# Editing a minibinder against a Variovorax HepT-like protein

The target was a HepT-like domain-containing protein from unclassified Variovorax.

Target sequence: MMSEQAIAAIVKRALGRLEAELEAMDEDHRGFERTRTEGPTFYSERSHALAMASHIQGLYSQAENLLKQVMEQLGDELRKTEAWHKQLLEIAAVEVPGVRSAILSEQAFAGLESMLRMRHVIRSNYAGDLKPARILEFIPDARAAIEHTISDLHAFANGLIHGPDDAPALTHPAPK

Starting binder sequence: NDMDKELTVDEIYDEMDEIMEERKVPDSINSGVYFYVLLYLDENGLASLPKKEARELTNEAIEILRKQ

Modelled complex:
């Protein structure tokens, strides 16, 4: 098991990567939108949706993996059942008294749960049967979900640095 | 044998996830790996792949994306 300081550092580095991947989704989305308005002959709604589906899957996977890594390092028991994805999110949204605060707010939990449902929609579509409009309509929700998750994980990581620690900051002699 | 098993899209995703975890693939390229394999399925009108091919495509995508 890692120290809480080491866990916080790993989380902050991973959040930088997650922020970059969110921006990559937004950059691709803007690129497709420009193609549609500047030269509709080159625009493909199918290609646009496929690229966004790939980003949504990747962003969710990154967020889930980070939550899993953090929770395992903090001693949470994670069972691999068919419903384990949702159970992971539910456990992350709950405080473990004396061990850790809740990692996810209600907003981040609801957002990631909606991404998990969209991931199921994407996975249940076979080649040639994508639902482009449904995937593209989800982009703002995916962005918001990841933004809330990043904000919550930043707050959680900061709390690990300043967590339940008997080492005083304000009740001891002033620092040099 | 097991490598000849036809994987559905859902099973292909699980296979990609397993390989990326086993090989400790950086999170920064996972979207690209998904895209590479999904694009292959879409371009060829496929709703499934034999496990061997799914694994080969996933490893190919990883090799290409790690060099960028």
């Amino acid at each position: 098991m890692m120290s809480e300081q080491a866990i916080a550092a790993i989380v902050k580095r991973a959040l930088g990567r997650l922020e970059a991947e969110l921006e990559a989704m937004d950059e691709d989305h803007r690129g497709f939108e420009r193609t549609r308005t500047e030269g509709p002959t080159f625009y493909s709604e199918r290609s646009h949706a496929l690229a966004m589906a790939s980003h949504i899957q990747g962003l969710y996977s990154q967020a889930e993996n980070l939550l899993k890594q953090v929770m395992e390092q903090l001693g949470d028991e994670l069972r691999k059942t068919e419903a384990w994805h949702k159970q992971l999110l539910e456990i992350a949204a709950v405080e473990v008294p004396g061990v850790r605060s809740a990692i996810l707010s209600e907003q981040a939990f609801a957002g990631l749960e909606s991404m998990l449902r969209m991931r199921h929609v994407i996975r249940s579509n076979y080649a040639g049967d994508l639902k482009p409009a449904r995937i593209l309509e989800f982009i703002p929700d995916a962005r918001a979900a990841i933004e809330h998750t990043i904000s919550d994980l930043h707050a959680f990581a900061n709390g690990l640095i300043h967590g339940p620690d008997d080492a005083p900051a304000l009740t001891h002699p002033a620092p040099k | 044998n097991d490598m000849d098993k036809e994987l559905t899209v859902d099973e292909i995703y699980d296979e990609m996830d397993e390989i990326m975890e086993e090989r400790k693939v950086p999170d920064s390229i996972n979207s690209g790996v998904y895209f590479y394999v999904l694009l292959y399925l879409d371009e060829n009108g496929l709703a499934s792949l034999p496990k061997k091919e799914a694994r080969e495509l996933t490893n190919e995508a990883i090799e290409i994306l790690r060099k960028q």

All structures and outcomes here came from computed predictions of the interface, not from measurements of binding.

## Round 1: I to L at position 29

Changing I to L at position 29 left predicted affinity about the same, so the starting design remained the reference, the best design so far. Neither side chain, in the binder's second helix, made steady contact with the target. Nearby, binder S28 gained contact with target E21, while binder F35 lost its packing against target S54.

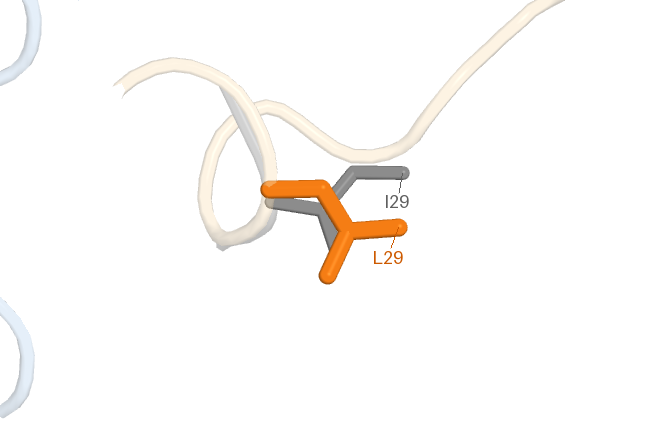
I to L at position 29, with the old side chain gray and the new one orange; target residues, blue in close-ups, are too distant to appear. Here and below, any dashes link polar atoms that lie close in one sampled model; a bond that most other predictions lack is treated as absent in the text.

## Round 2: L to I at position 41

The edit L to I at position 41 was predicted to impair binding greatly and was dropped. Binder L41 had no stable target partner, yet the variant could not be placed reliably on the target. Isoleucine branches close to the backbone and may have disturbed the second helix.

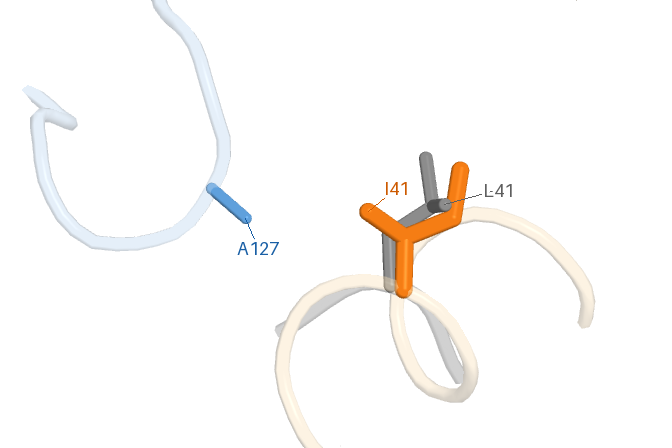
L to I at position 41, overlaid on the reference pose near target A127.

## Round 3: G to K at position 45

With G to K at position 45, predicted affinity fell, and the reference stood. This binder loop residue had made no consistent target contact, and lysine left the binding pose uncertain. The loop may need a backbone shape that glycine adopts more easily.

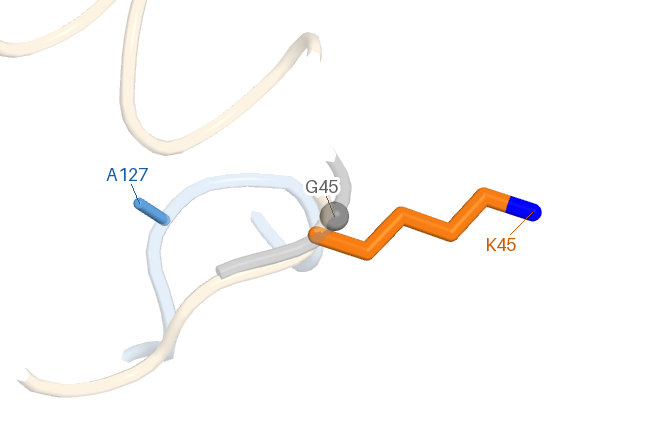
G to K at position 45, beside target A127.

## Round 4: N to I at position 30

N to I at position 30 made no appreciable difference to predicted binding and was not kept. Binder N30 had rested against target G58 and hydrogen-bonded to its backbone, whereas isoleucine only grazed target G58, S61 and N65. A new hydrogen bond between binder Y13 and target Q57 may have offset the loss.

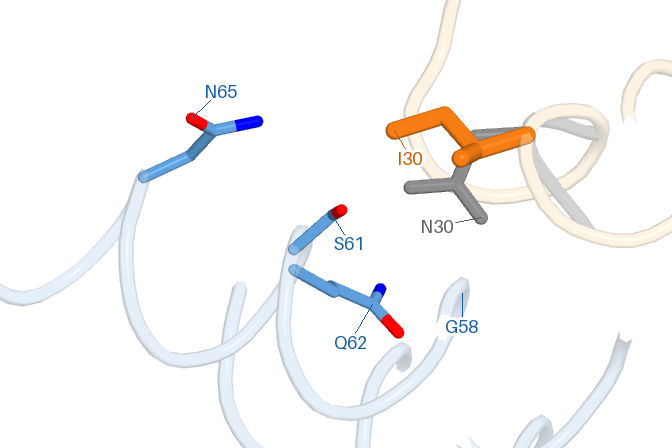
N to I at position 30, with target G58, S61, Q62 and N65.

## Round 5: edits at positions 13, 28, 34 and 42

Together, Y to S at position 13, S to N at position 28, Y to I at position 34 and D to V at position 42 lowered predicted affinity sharply and were discarded. In the reference, binder Y13 lay against target Q57 and R123, binder Y34 covered target Q57 and G58, and binder D42 formed a salt bridge with target R46. The variant had no dependable pose. Losing both aromatic rings was a plausible cause, although no edit was isolated.

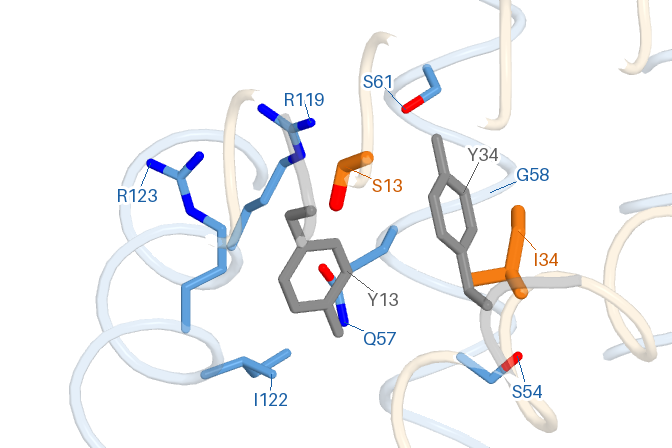
Y to I at position 34 and Y to S at position 13, with target residues including Q57, G58 and R123.

## Round 6: A to L at position 47

Predicted affinity was essentially unchanged by A to L at position 47, and the reference stayed. The larger loop side chain turned a glancing contact with target A127 into real packing. However, binder D27 lost a backbone hydrogen bond to target Q62, and binder F35 lost packing against target S54, so gains and losses may have cancelled.

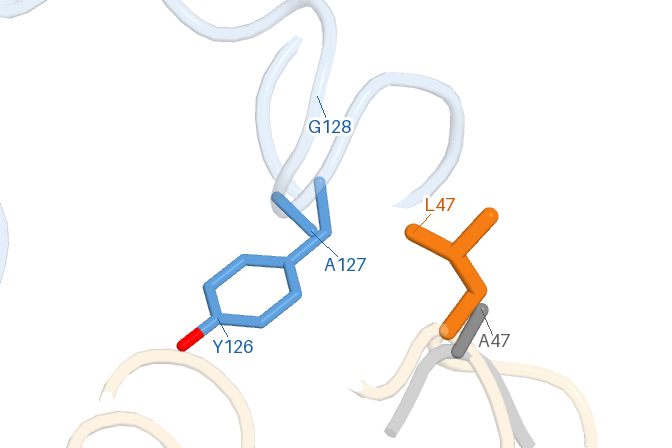
A to L at position 47, with target Y126, A127 and G128.

## Round 7: edits at positions 30 and 38

The variant with N to S at position 30 and L to Y at position 38 was predicted to bind far more weakly and was set aside. No trustworthy pose emerged. Binder L38 had only brushed target L50 and S54, and a bulky tyrosine may not have fitted there, although the serine could also have contributed.

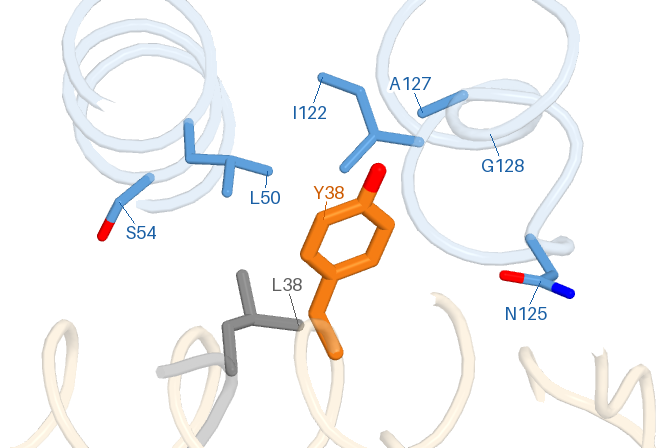
L to Y at position 38, among target residues including L50, S54 and I122.

## Round 8: edits at positions 28, 34, 35 and 42

Combining S to P at position 28, Y to L at position 34, F to I at position 35 and D to I at position 42 was expected to hurt binding severely, and none was retained. The edits removed the binder rings that met target Q57 and G58 and the target's L50, A51 and S54 patch, along with the salt bridge to target R46. The pose became uncertain, perhaps because smaller aliphatic groups could not cover the same surface or because proline strained the helix.

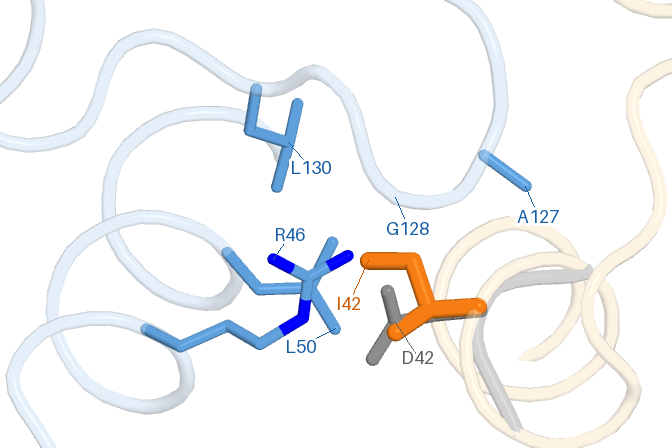
D to I at position 42, overlaid on the reference pose near target R46, L50 and A127.

## Round 9: D to A at position 10

D to A at position 10 raised predicted affinity greatly, and this design became the reference. In the first helix, binder D10 had formed a salt bridge with target R123; with alanine, the two residues shared a backbone-to-backbone hydrogen bond instead. Binder Y13 also gained a hydrogen bond to target Q57 and contact with target I122, while binder V9 lost contact with target R123.

The small side chain probably let the helix settle closer. The salt bridge may have been dispensable because binder D14 and D17 already paired with the same arginine.

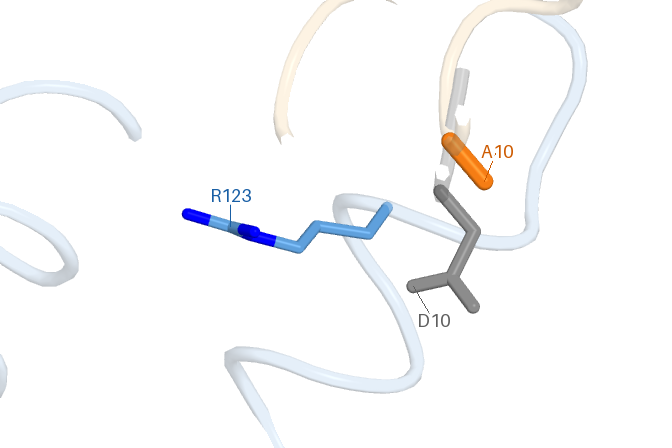
D to A at position 10, beside target R123.

## Round 10: edits at positions 23 and 59

R to E at position 23 with N to K at position 59 was predicted to improve binding, and both were carried forward. Neither position, in the first and third helices respectively, engaged the target steadily before or after. Target Y126 gained contact with binder L38 and lost it with binder A47, but the contacts did not clearly explain the improvement.

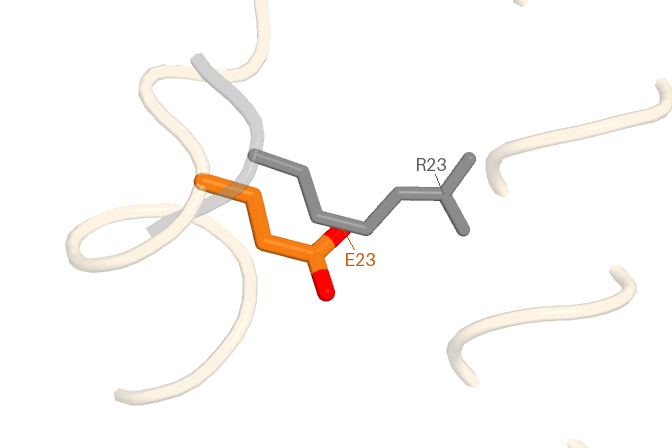
R to E at position 23, with no target residue near enough to draw.

## Round 11: S to D at position 31

After S to D at position 31, predicted affinity decreased steeply, so serine stayed. Binder S31 had hydrogen-bonded to target E21. Charged aspartate cannot donate that bond and would face another negative side chain, which probably explained why the variant found no reliable pose.

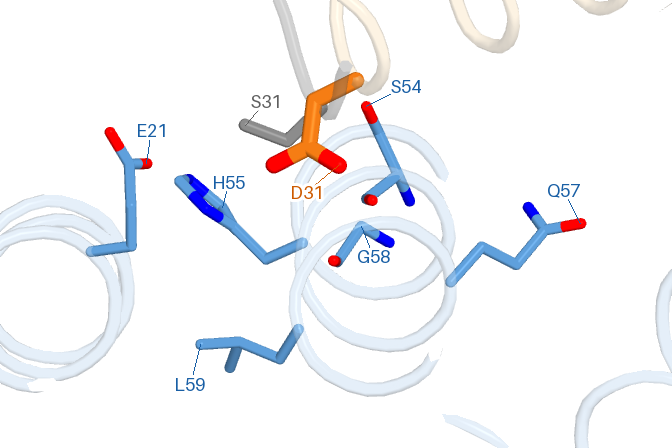
S to D at position 31, with target residues including E21, S54 and H55.

## Round 12: edits at positions 13, 27, 31 and 34

Y to D at position 13, D to E at position 27, S to T at position 31 and Y to H at position 34 were jointly predicted to impair binding severely and were rejected. The original binder residues had hydrogen-bonded to target Q57, N65, E21 and R123, respectively. Such bonds depend on side-chain reach and orientation, so disturbing them together may have caused the loss of a credible pose.

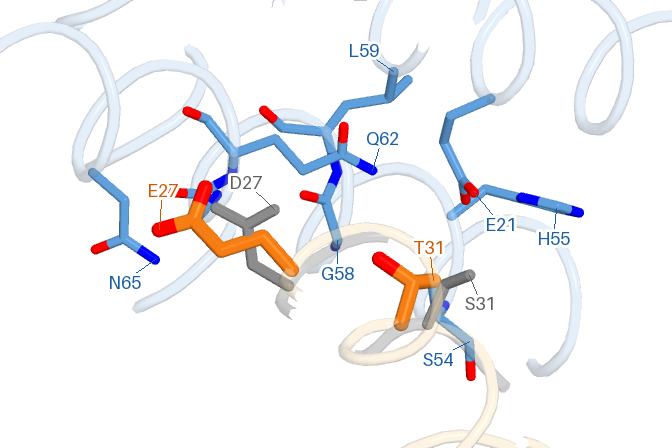
D to E at position 27 and S to T at position 31, overlaid on the reference pose near target E21, Q62 and N65.

## Round 13: edits at positions 13, 35, 38 and 42

A design carrying Y to F at position 13, F to Q at position 35, L to A at position 38 and D to E at position 42 was predicted to bind more weakly and was not kept. Lacking the hydroxyl, binder F13 still lay against target Q57 but no longer hydrogen-bonded to it. Binder Q35 and A38 both gave up contact with target L50, although binder E42 reached it and preserved the salt bridge to target R46. Binder S31 also lost its bond to target E21. Poorer coverage of the exposed leucine and the missing bonds may each have mattered.

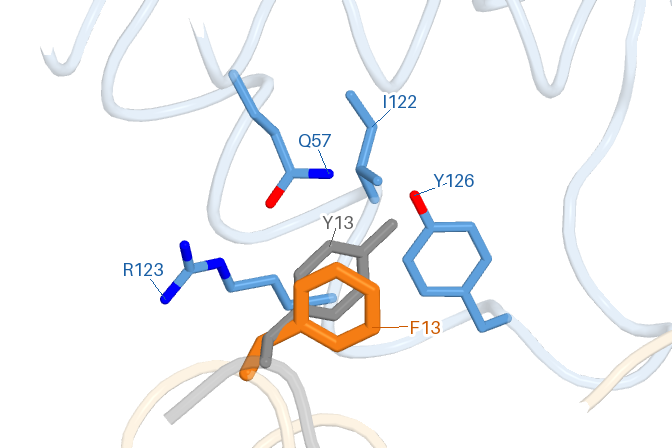
Y to F at position 13, with target Q57, I122, R123 and Y126.

## Round 14: I to L at position 29

On the current reference, I to L at position 29 increased predicted affinity and was adopted, although it had been neutral in round 1. Again, neither residue held a target contact, leaving the gain unexplained at the interface. Leucine's greater preference for helices might have counted only alongside the intervening edits.

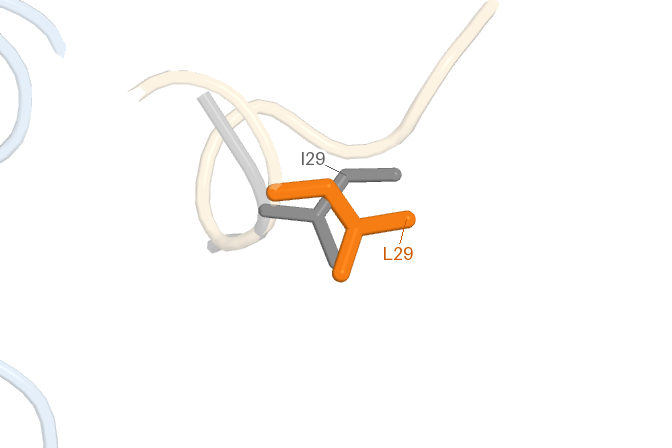
I to L at position 29, with no target residue within drawing range.

## Round 15: edits at positions 13, 14, 34 and 35

Y to F at position 13, D to S at position 14, Y to W at position 34 and F to M at position 35 were together expected to hurt binding greatly, and the reference held. Binder F13 lost the hydrogen bond to target Q57, while binder S14 and W34 lost a salt bridge and a hydrogen bond, respectively, to target R123. Binder M35 reached target H55 but left target L50. Much packing remained, suggesting that it could not replace the polar interactions.

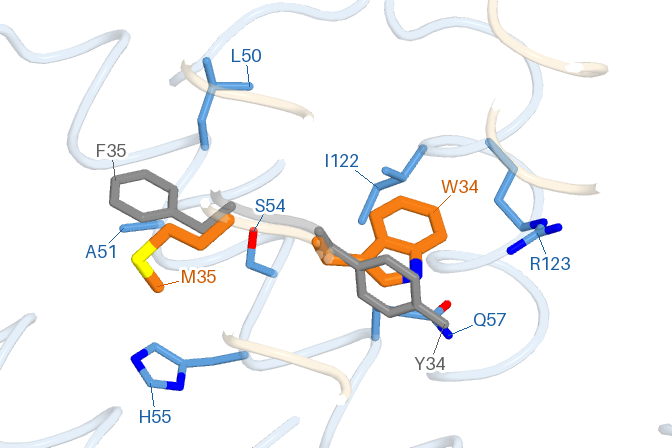
F to M at position 35 and Y to W at position 34, with target residues including L50, H55, Q57 and R123.

## Round 16: edits at positions 13 and 39

With Y to E at position 13 and L to V at position 39, predicted affinity fell sharply, and both were dropped. The binder took a different pose. Its position 13 left target Q57, I122 and R123 to skim target D129, L130 and K131, while position 39 moved from target L50 to target R117 and H120. Losing the tyrosine may have removed an anchor, though the valine's share was unknown.

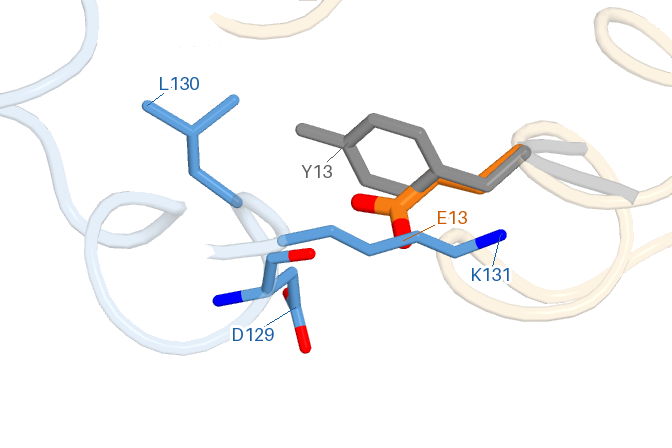
Y to E at position 13, with the old binder overlaid on the new pose near target D129, L130 and K131.

## Round 17: edits at positions 30, 39, 42 and 60

N to I at position 30, L to F at position 39, D to L at position 42 and E to K at position 60 were together predicted to improve binding and were all kept. Binder F39 met target L50 with a larger hydrophobic side chain. Binder L42 lay along target R46, replacing a salt bridge to that residue and losing a backbone hydrogen bond to target Y126. Binder I30 gave up a hydrogen bond to target S61, and position 60 remained without a steady partner. Elsewhere, binder V9, S31 and A47 gained packing against target N125, S54 and Y126, respectively. Better nonpolar contact may have outweighed the lost bonds, but no single edit could be credited.

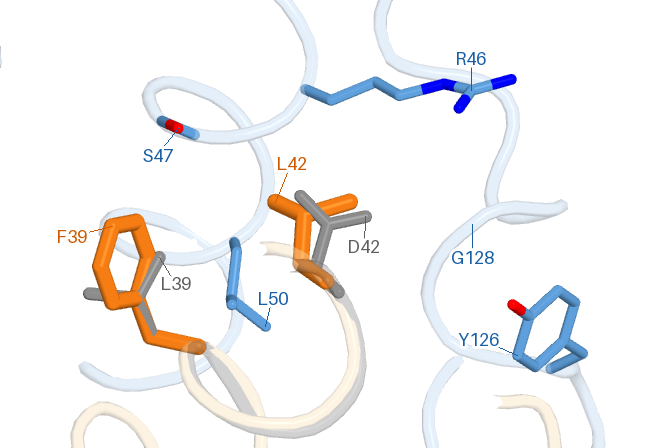
D to L at position 42 and L to F at position 39, with target residues including R46, L50 and Y126.

## The final design and what the target wants

The design from round 17 was the best overall and was predicted to bind far more tightly than the start, with a confidently modelled interface.

Final binder sequence: NDMDKELTVAEIYDEMDEIMEEEKVPDSLISGVYFYVLFYLLENGLASLPKKEARELTKKAIEILRKQ

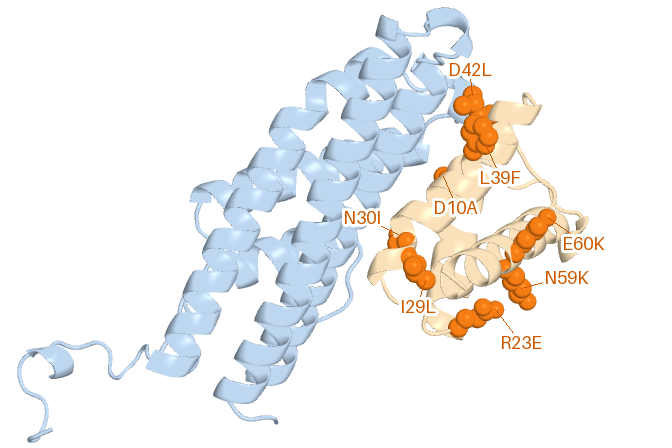
The final complex, with the target pale blue, the binder pale orange and side chains that differ from the start as orange spheres.

The predictions favored a binder that surrounded target R123 and Q57. That meant a small alanine at binder position 10, acidic residues at 14 and 17, and tyrosines at 13 and 34 for both packing and hydrogen bonds. They also favored binder S31 as a donor to target E21, and hydrophobic binder F35, L38, F39 and L42 over target L50 and R46. Binder D27 bonded to target N65, while the binder loop containing G45 met target Y126.

The predictions disfavored aspartate at binder position 31, isoleucine at 41 and lysine at 45. Every variant that replaced binder Y13, Y34, F35 or L38 was also predicted to bind more weakly, although each carried several edits, so the evidence for keeping those residues was collective.